The binder covered a surface of the DUF3806 domain-containing protein from Jiangella that was built from several helices, with neighboring strands and loops. This surface mixed aliphatic side chains and tyrosines with both acidic and basic residues. The binder itself was a helical minibinder of 85 residues. Nothing was measured in a laboratory: structures were predicted, and each effect was judged from the modelled interface.

Target sequence: MGWFRRSAPEPPPSPSGPAITELNDAERAWVAESLAAQRAGGVADGDIVALGAAYDGALGGWLALPPEERPGPNDAINRFGIGFGEHLRLNAGLAWVVASDEYGTELALHGQPGDVELYPANLVAKRWVAGETGVLPGLAAELIGRVAQVRGG

Starting binder sequence: MEERIRKILSSPEYMKELSQLYKEVLEELVKAGDKNIKEKLIALYDLVIEVGKELGVSEEQKEDIENIHRWFYNSVIQLFSKLNI

In the starting model, binder helix 4 supplied most of the interface. Its W71 lay against target I77, N122, A125 and V129, and its R70 formed a salt bridge with target E106. Each variant was compared with the parent sequence, meaning the best design up to that point, and all changes were in the binder.

The first variant carried M15W+N84Q, and its predicted effect was negative. In the parent sequence, M15 on binder helix 2 rested against target P73, while the binder loop residue N84 only grazed target R146. The variant could not be placed reliably on the target. An indole may have been too bulky for the space used by a flexible methionine, but the two changes were not separated.

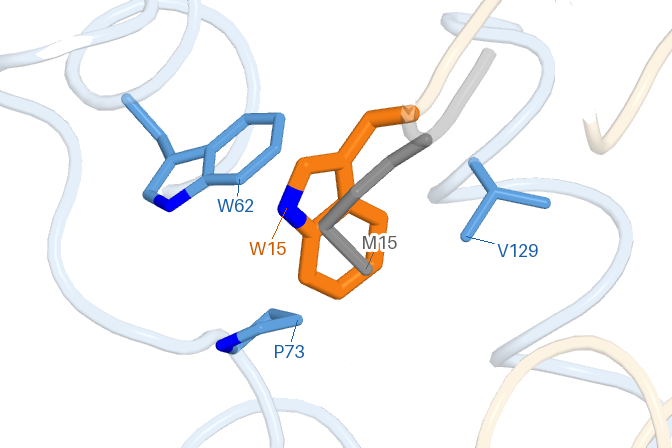
M15W is shown near target W62, P73 and V129, with the old side chain in gray, the new one in orange and target residues in blue. The close-ups each come from a single predicted structure, whose polar contacts are dashed; a bond that most other predictions lack is treated as absent in the text.

I42K, on binder helix 3, was computed to be strongly favorable. The isoleucine had leaned on target Y103, which the lysine only brushed. Binder H69 and R70 now packed against that tyrosine, H69 also hydrogen-bonded to it, and binder I77 lost contact with target Y119. Because target Y103 follows the acidic D101 and E102, a flexible, positive side chain plausibly suited this region while leaving the ring accessible to helix 4. This variant became the parent sequence.

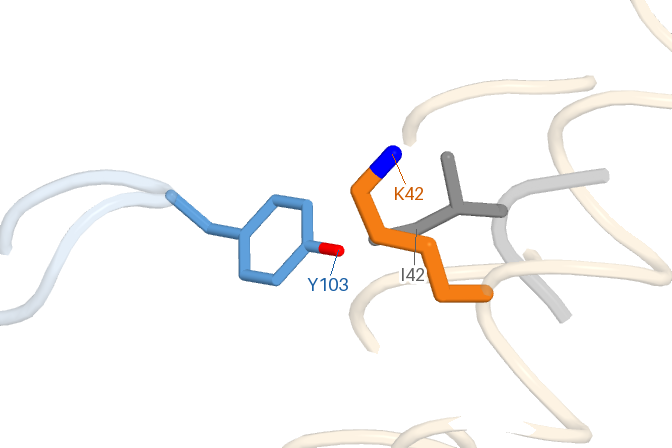
I42K is shown beside target Y103.

With S75G+N84Q, the design was less likely to bind, by the model. S75 on binder helix 4 had hydrogen-bonded to target K126, whereas glycine kept only a marginal contact, and binder K16 also parted from target A130. Neither amide at binder position 84 engaged the target consistently. Loss of the hydroxyl and the low helix propensity of glycine offered a likely explanation, although S75G was not tested alone.

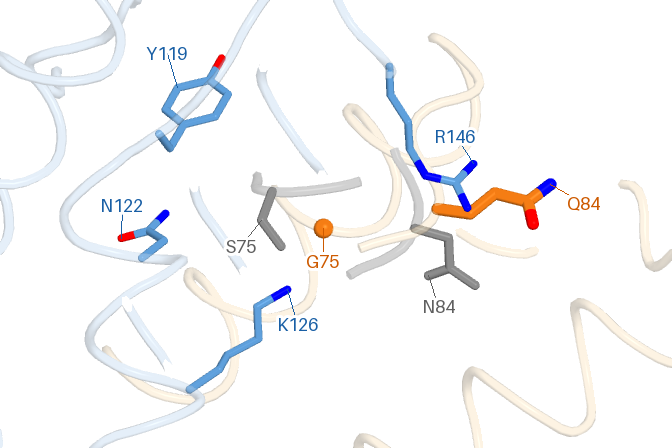
S75G+N84Q is shown with target Y119, N122, K126 and R146.

The helix 3 pair K40T+K42D had a large negative predicted effect. Binder K40 had made no lasting contact with the target, and K42 had sat at the edge of target Y103. No dependable arrangement of the complex emerged for the variant. Removing two positive charges and placing a carboxylate near an acidic stretch of the target may have created repulsion.

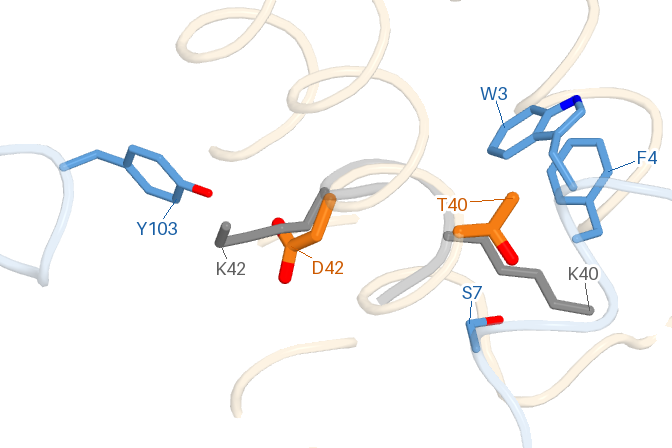
K40T+K42D is shown laid onto the pose of the parent sequence, with target W3, F4, S7 and Y103.

R70H, a single change in binder helix 4, made binding much less likely in the model. The arginine had packed against target Y103 and E106 and formed a salt bridge with the latter. With histidine, the position of the binder became uncertain. Histidine is shorter and mostly uncharged at neutral pH, so it probably could supply neither the reach nor the ion pair.

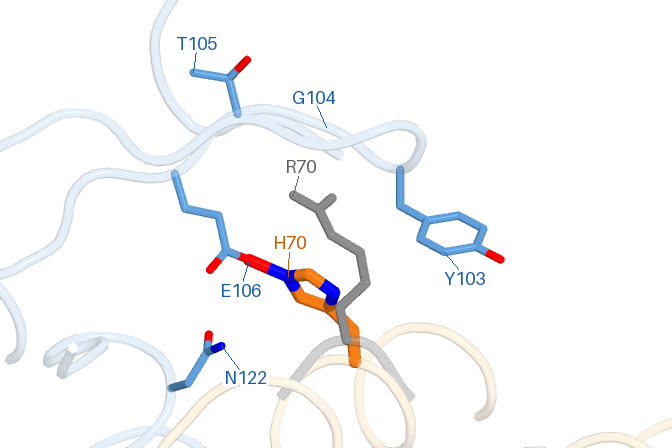
Binder R70H is shown with target Y103, G104, T105, E106 and N122.

The next variant, M15W+F72Q, was computed to be strongly unfavorable. Binder M15 had contacted target P73, and F72 on helix 4 had lain against target K126. The model gave no trustworthy placement from which to read new contacts. Crowding at position 15, loss of the aromatic face at position 72, or both could have been responsible.

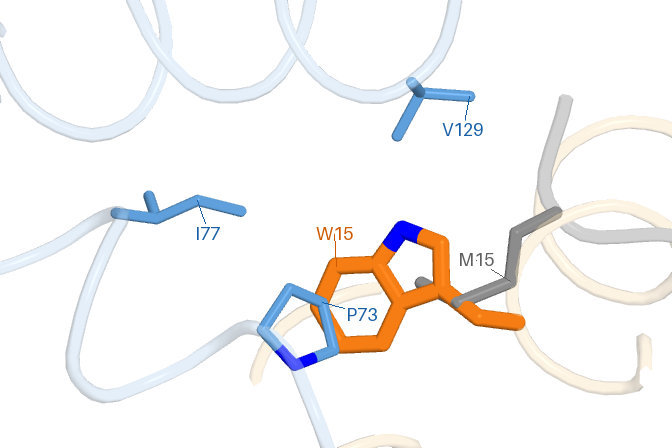
M15W is shown with target P73, I77 and V129.

For Q78L+L79V, the predicted effect was negative and large. Binder Q78, at the end of helix 4, had only skimmed target E117, and L79 in the following loop had no consistent partner. The variant was not docked with any certainty, and these sparse contacts did not explain so large an effect.

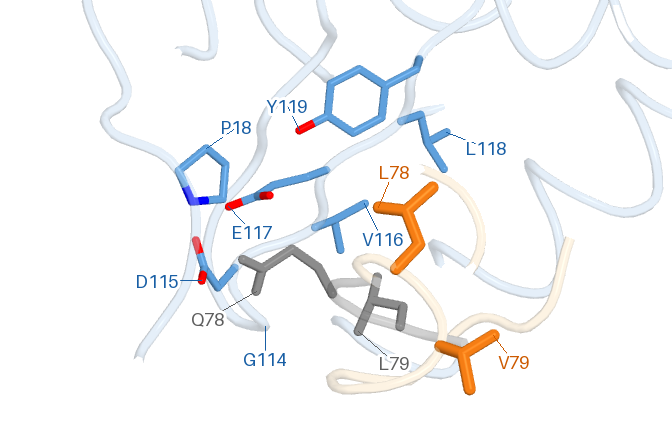
Q78L+L79V is shown with target P18 and the stretch from G114 to Y119.

S19D+K42S left the design far less likely to bind, according to the model, which could not settle on a bound arrangement. S19 on binder helix 2 had lightly touched target K126 and V129, as binder K42 had touched target Y103. Like the earlier aspartate, serine removed the positive charge at position 42, which may have mattered, but a cost from S19D could not be excluded.

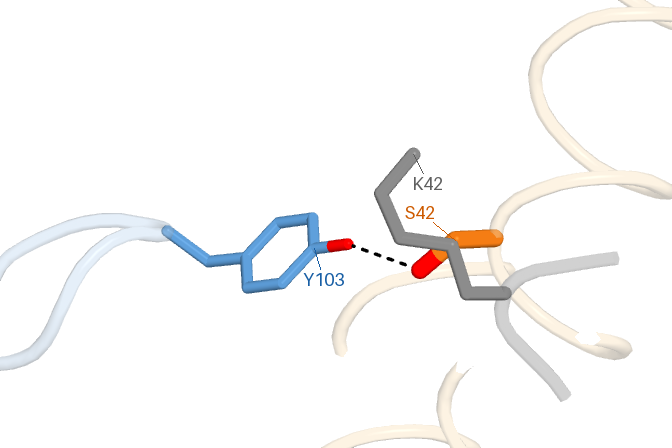
K42S is shown next to target Y103.

I77D, on binder helix 4, was computed to be roughly neutral, and the parent sequence was retained. Neither the isoleucine nor the aspartate held a persistent contact with the target. Tolerance of such a different side chain suggested that this position contributed little in this background.

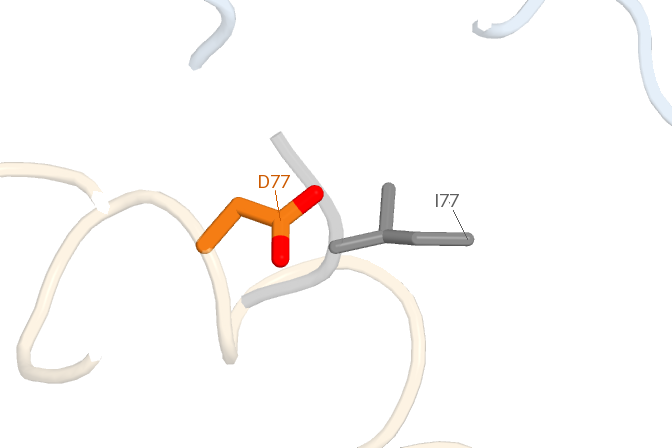
Binder I77D is shown, with no target residue close enough to be drawn.

A strongly negative effect was predicted for Y73A+N74H. On binder helix 4, Y73 had packed against target Y103, while N74 had hydrogen-bonded to target E106 and contacted Y119. The variant had no well-defined position on the target. Alanine removed an aromatic ring and histidine altered the size and geometry of a hydrogen-bonding group, so either change could have disrupted this patch.

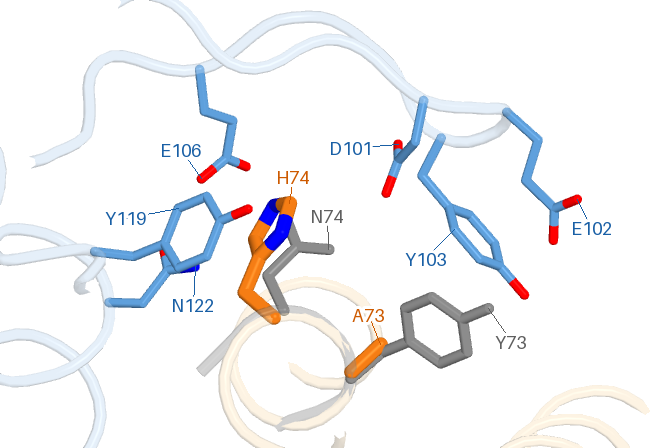
Y73A+N74H is shown laid onto the pose of the parent sequence, with target D101, E102, Y103, E106, Y119 and N122.

The combination K16W+A43E was computed to be highly unfavorable. K16 on binder helix 2 had rested on target A130, whereas A43 on helix 3 had no regular contact with the target. No credible complex was obtained for the variant. Tryptophan may have fitted poorly where the slender lysine lay, though the glutamate could also have disturbed the binder's own fold.

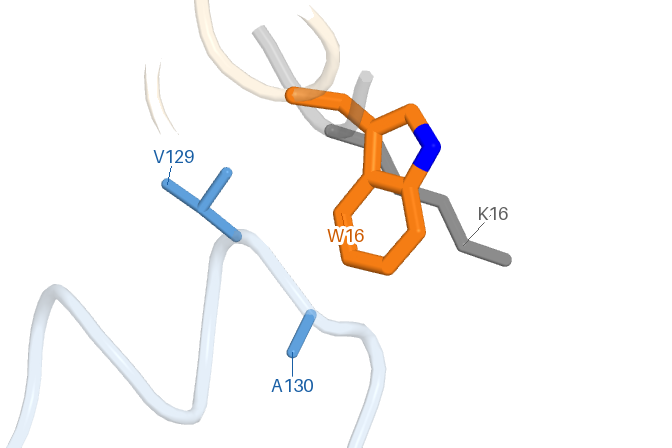
K16W is shown with target V129 and A130.

K16S alone also had a large negative predicted effect. The packing on target A130 gave way to a glancing contact with V129, and the binder shifted, with its K82 forming a salt bridge to target D115. That new ion pair did not make up the difference. The length of lysine, and possibly its charge, appeared to help seat helix 2.

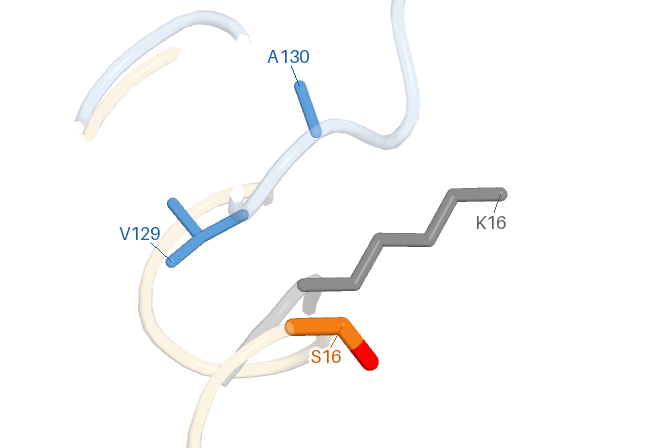
K16S is shown with target V129 and A130.

By the model, M15I+I85V made binding less likely. Binder I15 kept the contact with target P73 and added W62. The terminal V85 packed against target L123 and L143 and made a backbone hydrogen bond with K126, whereas I85 had lacked a stable partner. The binder also moved: its S19, N67 and Y73 gained contacts with target V129, N74 and D101, respectively, but its K16 left target A130 and its R70 no longer packed on target Y103 and E106. Those losses, at positions already shown to be sensitive, may have outweighed the gains.

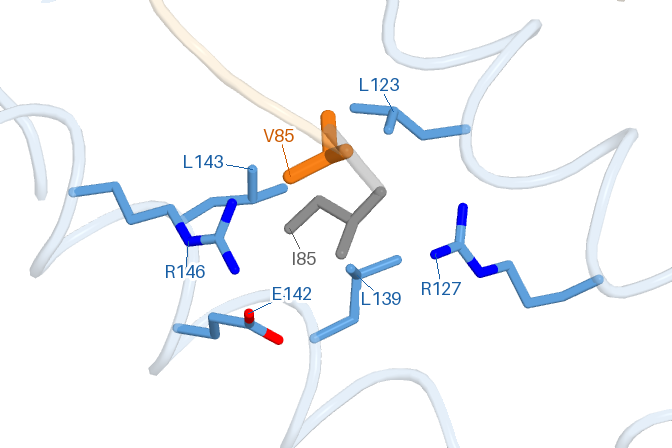
I85V is shown with target L123, R127, L139, E142, L143 and R146.

F72Y+N84V had a large positive predicted effect. Binder Y72 lay against target K126 as phenylalanine had, and V84, like the asparagine, made no sustained contact. Elsewhere, binder M15 reached target V129 and binder L79 reached target V150, while binder W71 lost target I77 and binder K82 lost target V150. The contacts at the changed positions did not account for the gain, and neither change could be credited alone. Both joined I42K in the parent sequence.

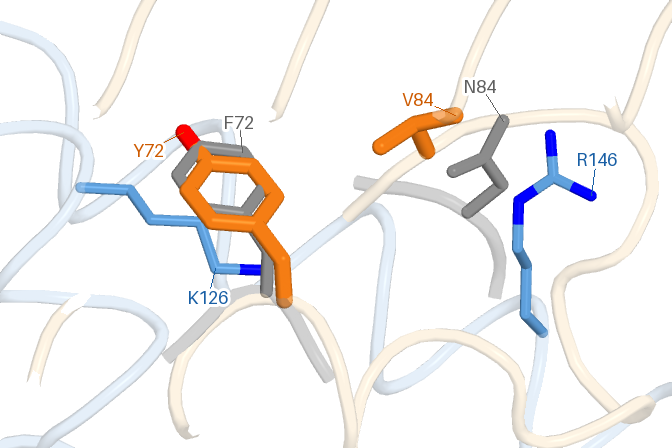
F72Y+N84V is shown with target K126 and R146.

On that background, K16I+I85Q was computed to be strongly unfavorable. In the parent sequence, binder K16 now packed on target V129, and binder I85 lay against target L123, L143 and R146, with backbone hydrogen bonds to K126 and R127. Q85 kept none of these contacts, and I16 only grazed target L63, R70 and V129. The binder shifted, and its L79 left target V116 and V150, although new contacts included a salt bridge from binder K23 to target E132. A polar amide probably suited the leucine patch poorly, and the loss of K16 may have added to the cost.

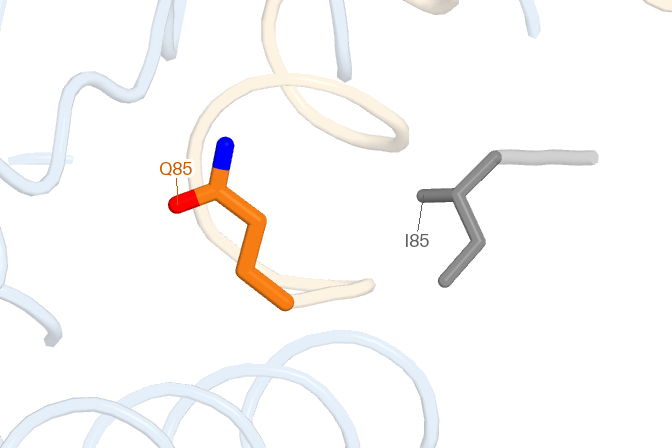
I85Q is shown with the earlier binder laid onto the new pose and no target residue close enough to be drawn.

With Y72W+L83R, the design was more likely to bind, by the model, and both changes were kept. Binder W72 remained against target K126, and R83 in the terminal loop packed on target R146 as leucine had, despite bringing two positive charges close together. Binder W71 regained target I77, while binder L79 lost target V116 and V150. The broader ring may have covered the target lysine better, and the nearby target E142 may have eased the repulsion, but the contributions were not separated.

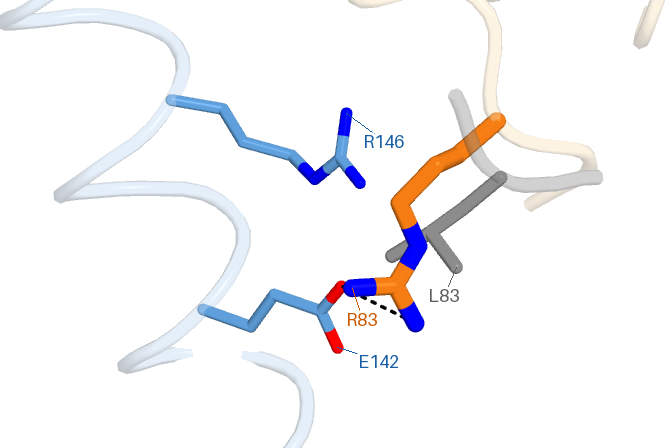
L83R is shown with target E142 and R146.

This variant ranked best overall and was predicted to be far more likely to bind than the starting design, from which it differed by I42K+F72W+L83R+N84V.

Final binder sequence: MEERIRKILSSPEYMKELSQLYKEVLEELVKAGDKNIKEKLKALYDLVIEVGKELGVSEEQKEDIENIHRWWYNSVIQLFSKRVI

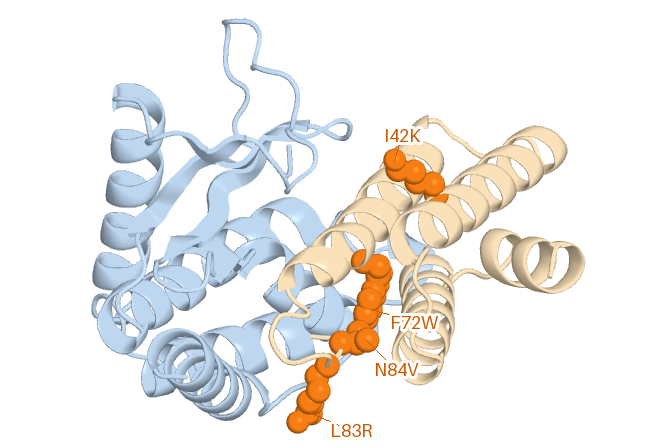
The whole final complex is shown with the target in pale blue, the binder in pale orange and the side chains that differ from the start as orange spheres.

Taken together, the predictions favored an interface carried by binder helix 4. On one side, W71 lay among target I77, N122, A125, K126 and V129, while an aromatic residue at position 72, tryptophan in the best design, and the hydrogen-bonding S75 engaged target K126. On the other, binder H69, R70 and Y73 gathered around target Y103, with the long, positive R70 also pairing with target E106. The amides of binder N74 and Q78 suited a polar stretch, hydrogen-bonding to target N122 and the backbone of Y119.

Around this helix, the predictions favored lysine at binder position 42, which formed a salt bridge with target E102 in the final model, and the long, unbranched M15 and K16 against target P73, V129 and A130. They also favored a hydrophobic tail, with binder F80 on target L118 and V150 and binder I85 on target L123 and L143. The clearest changes to avoid were shortening binder R70 or K16. Evidence from paired changes also argued against tryptophan at binder position 15, aspartate or serine at 42, loss of the rings at 72 or 73, glycine at 75, Q78L+L79V, and glutamine at 85.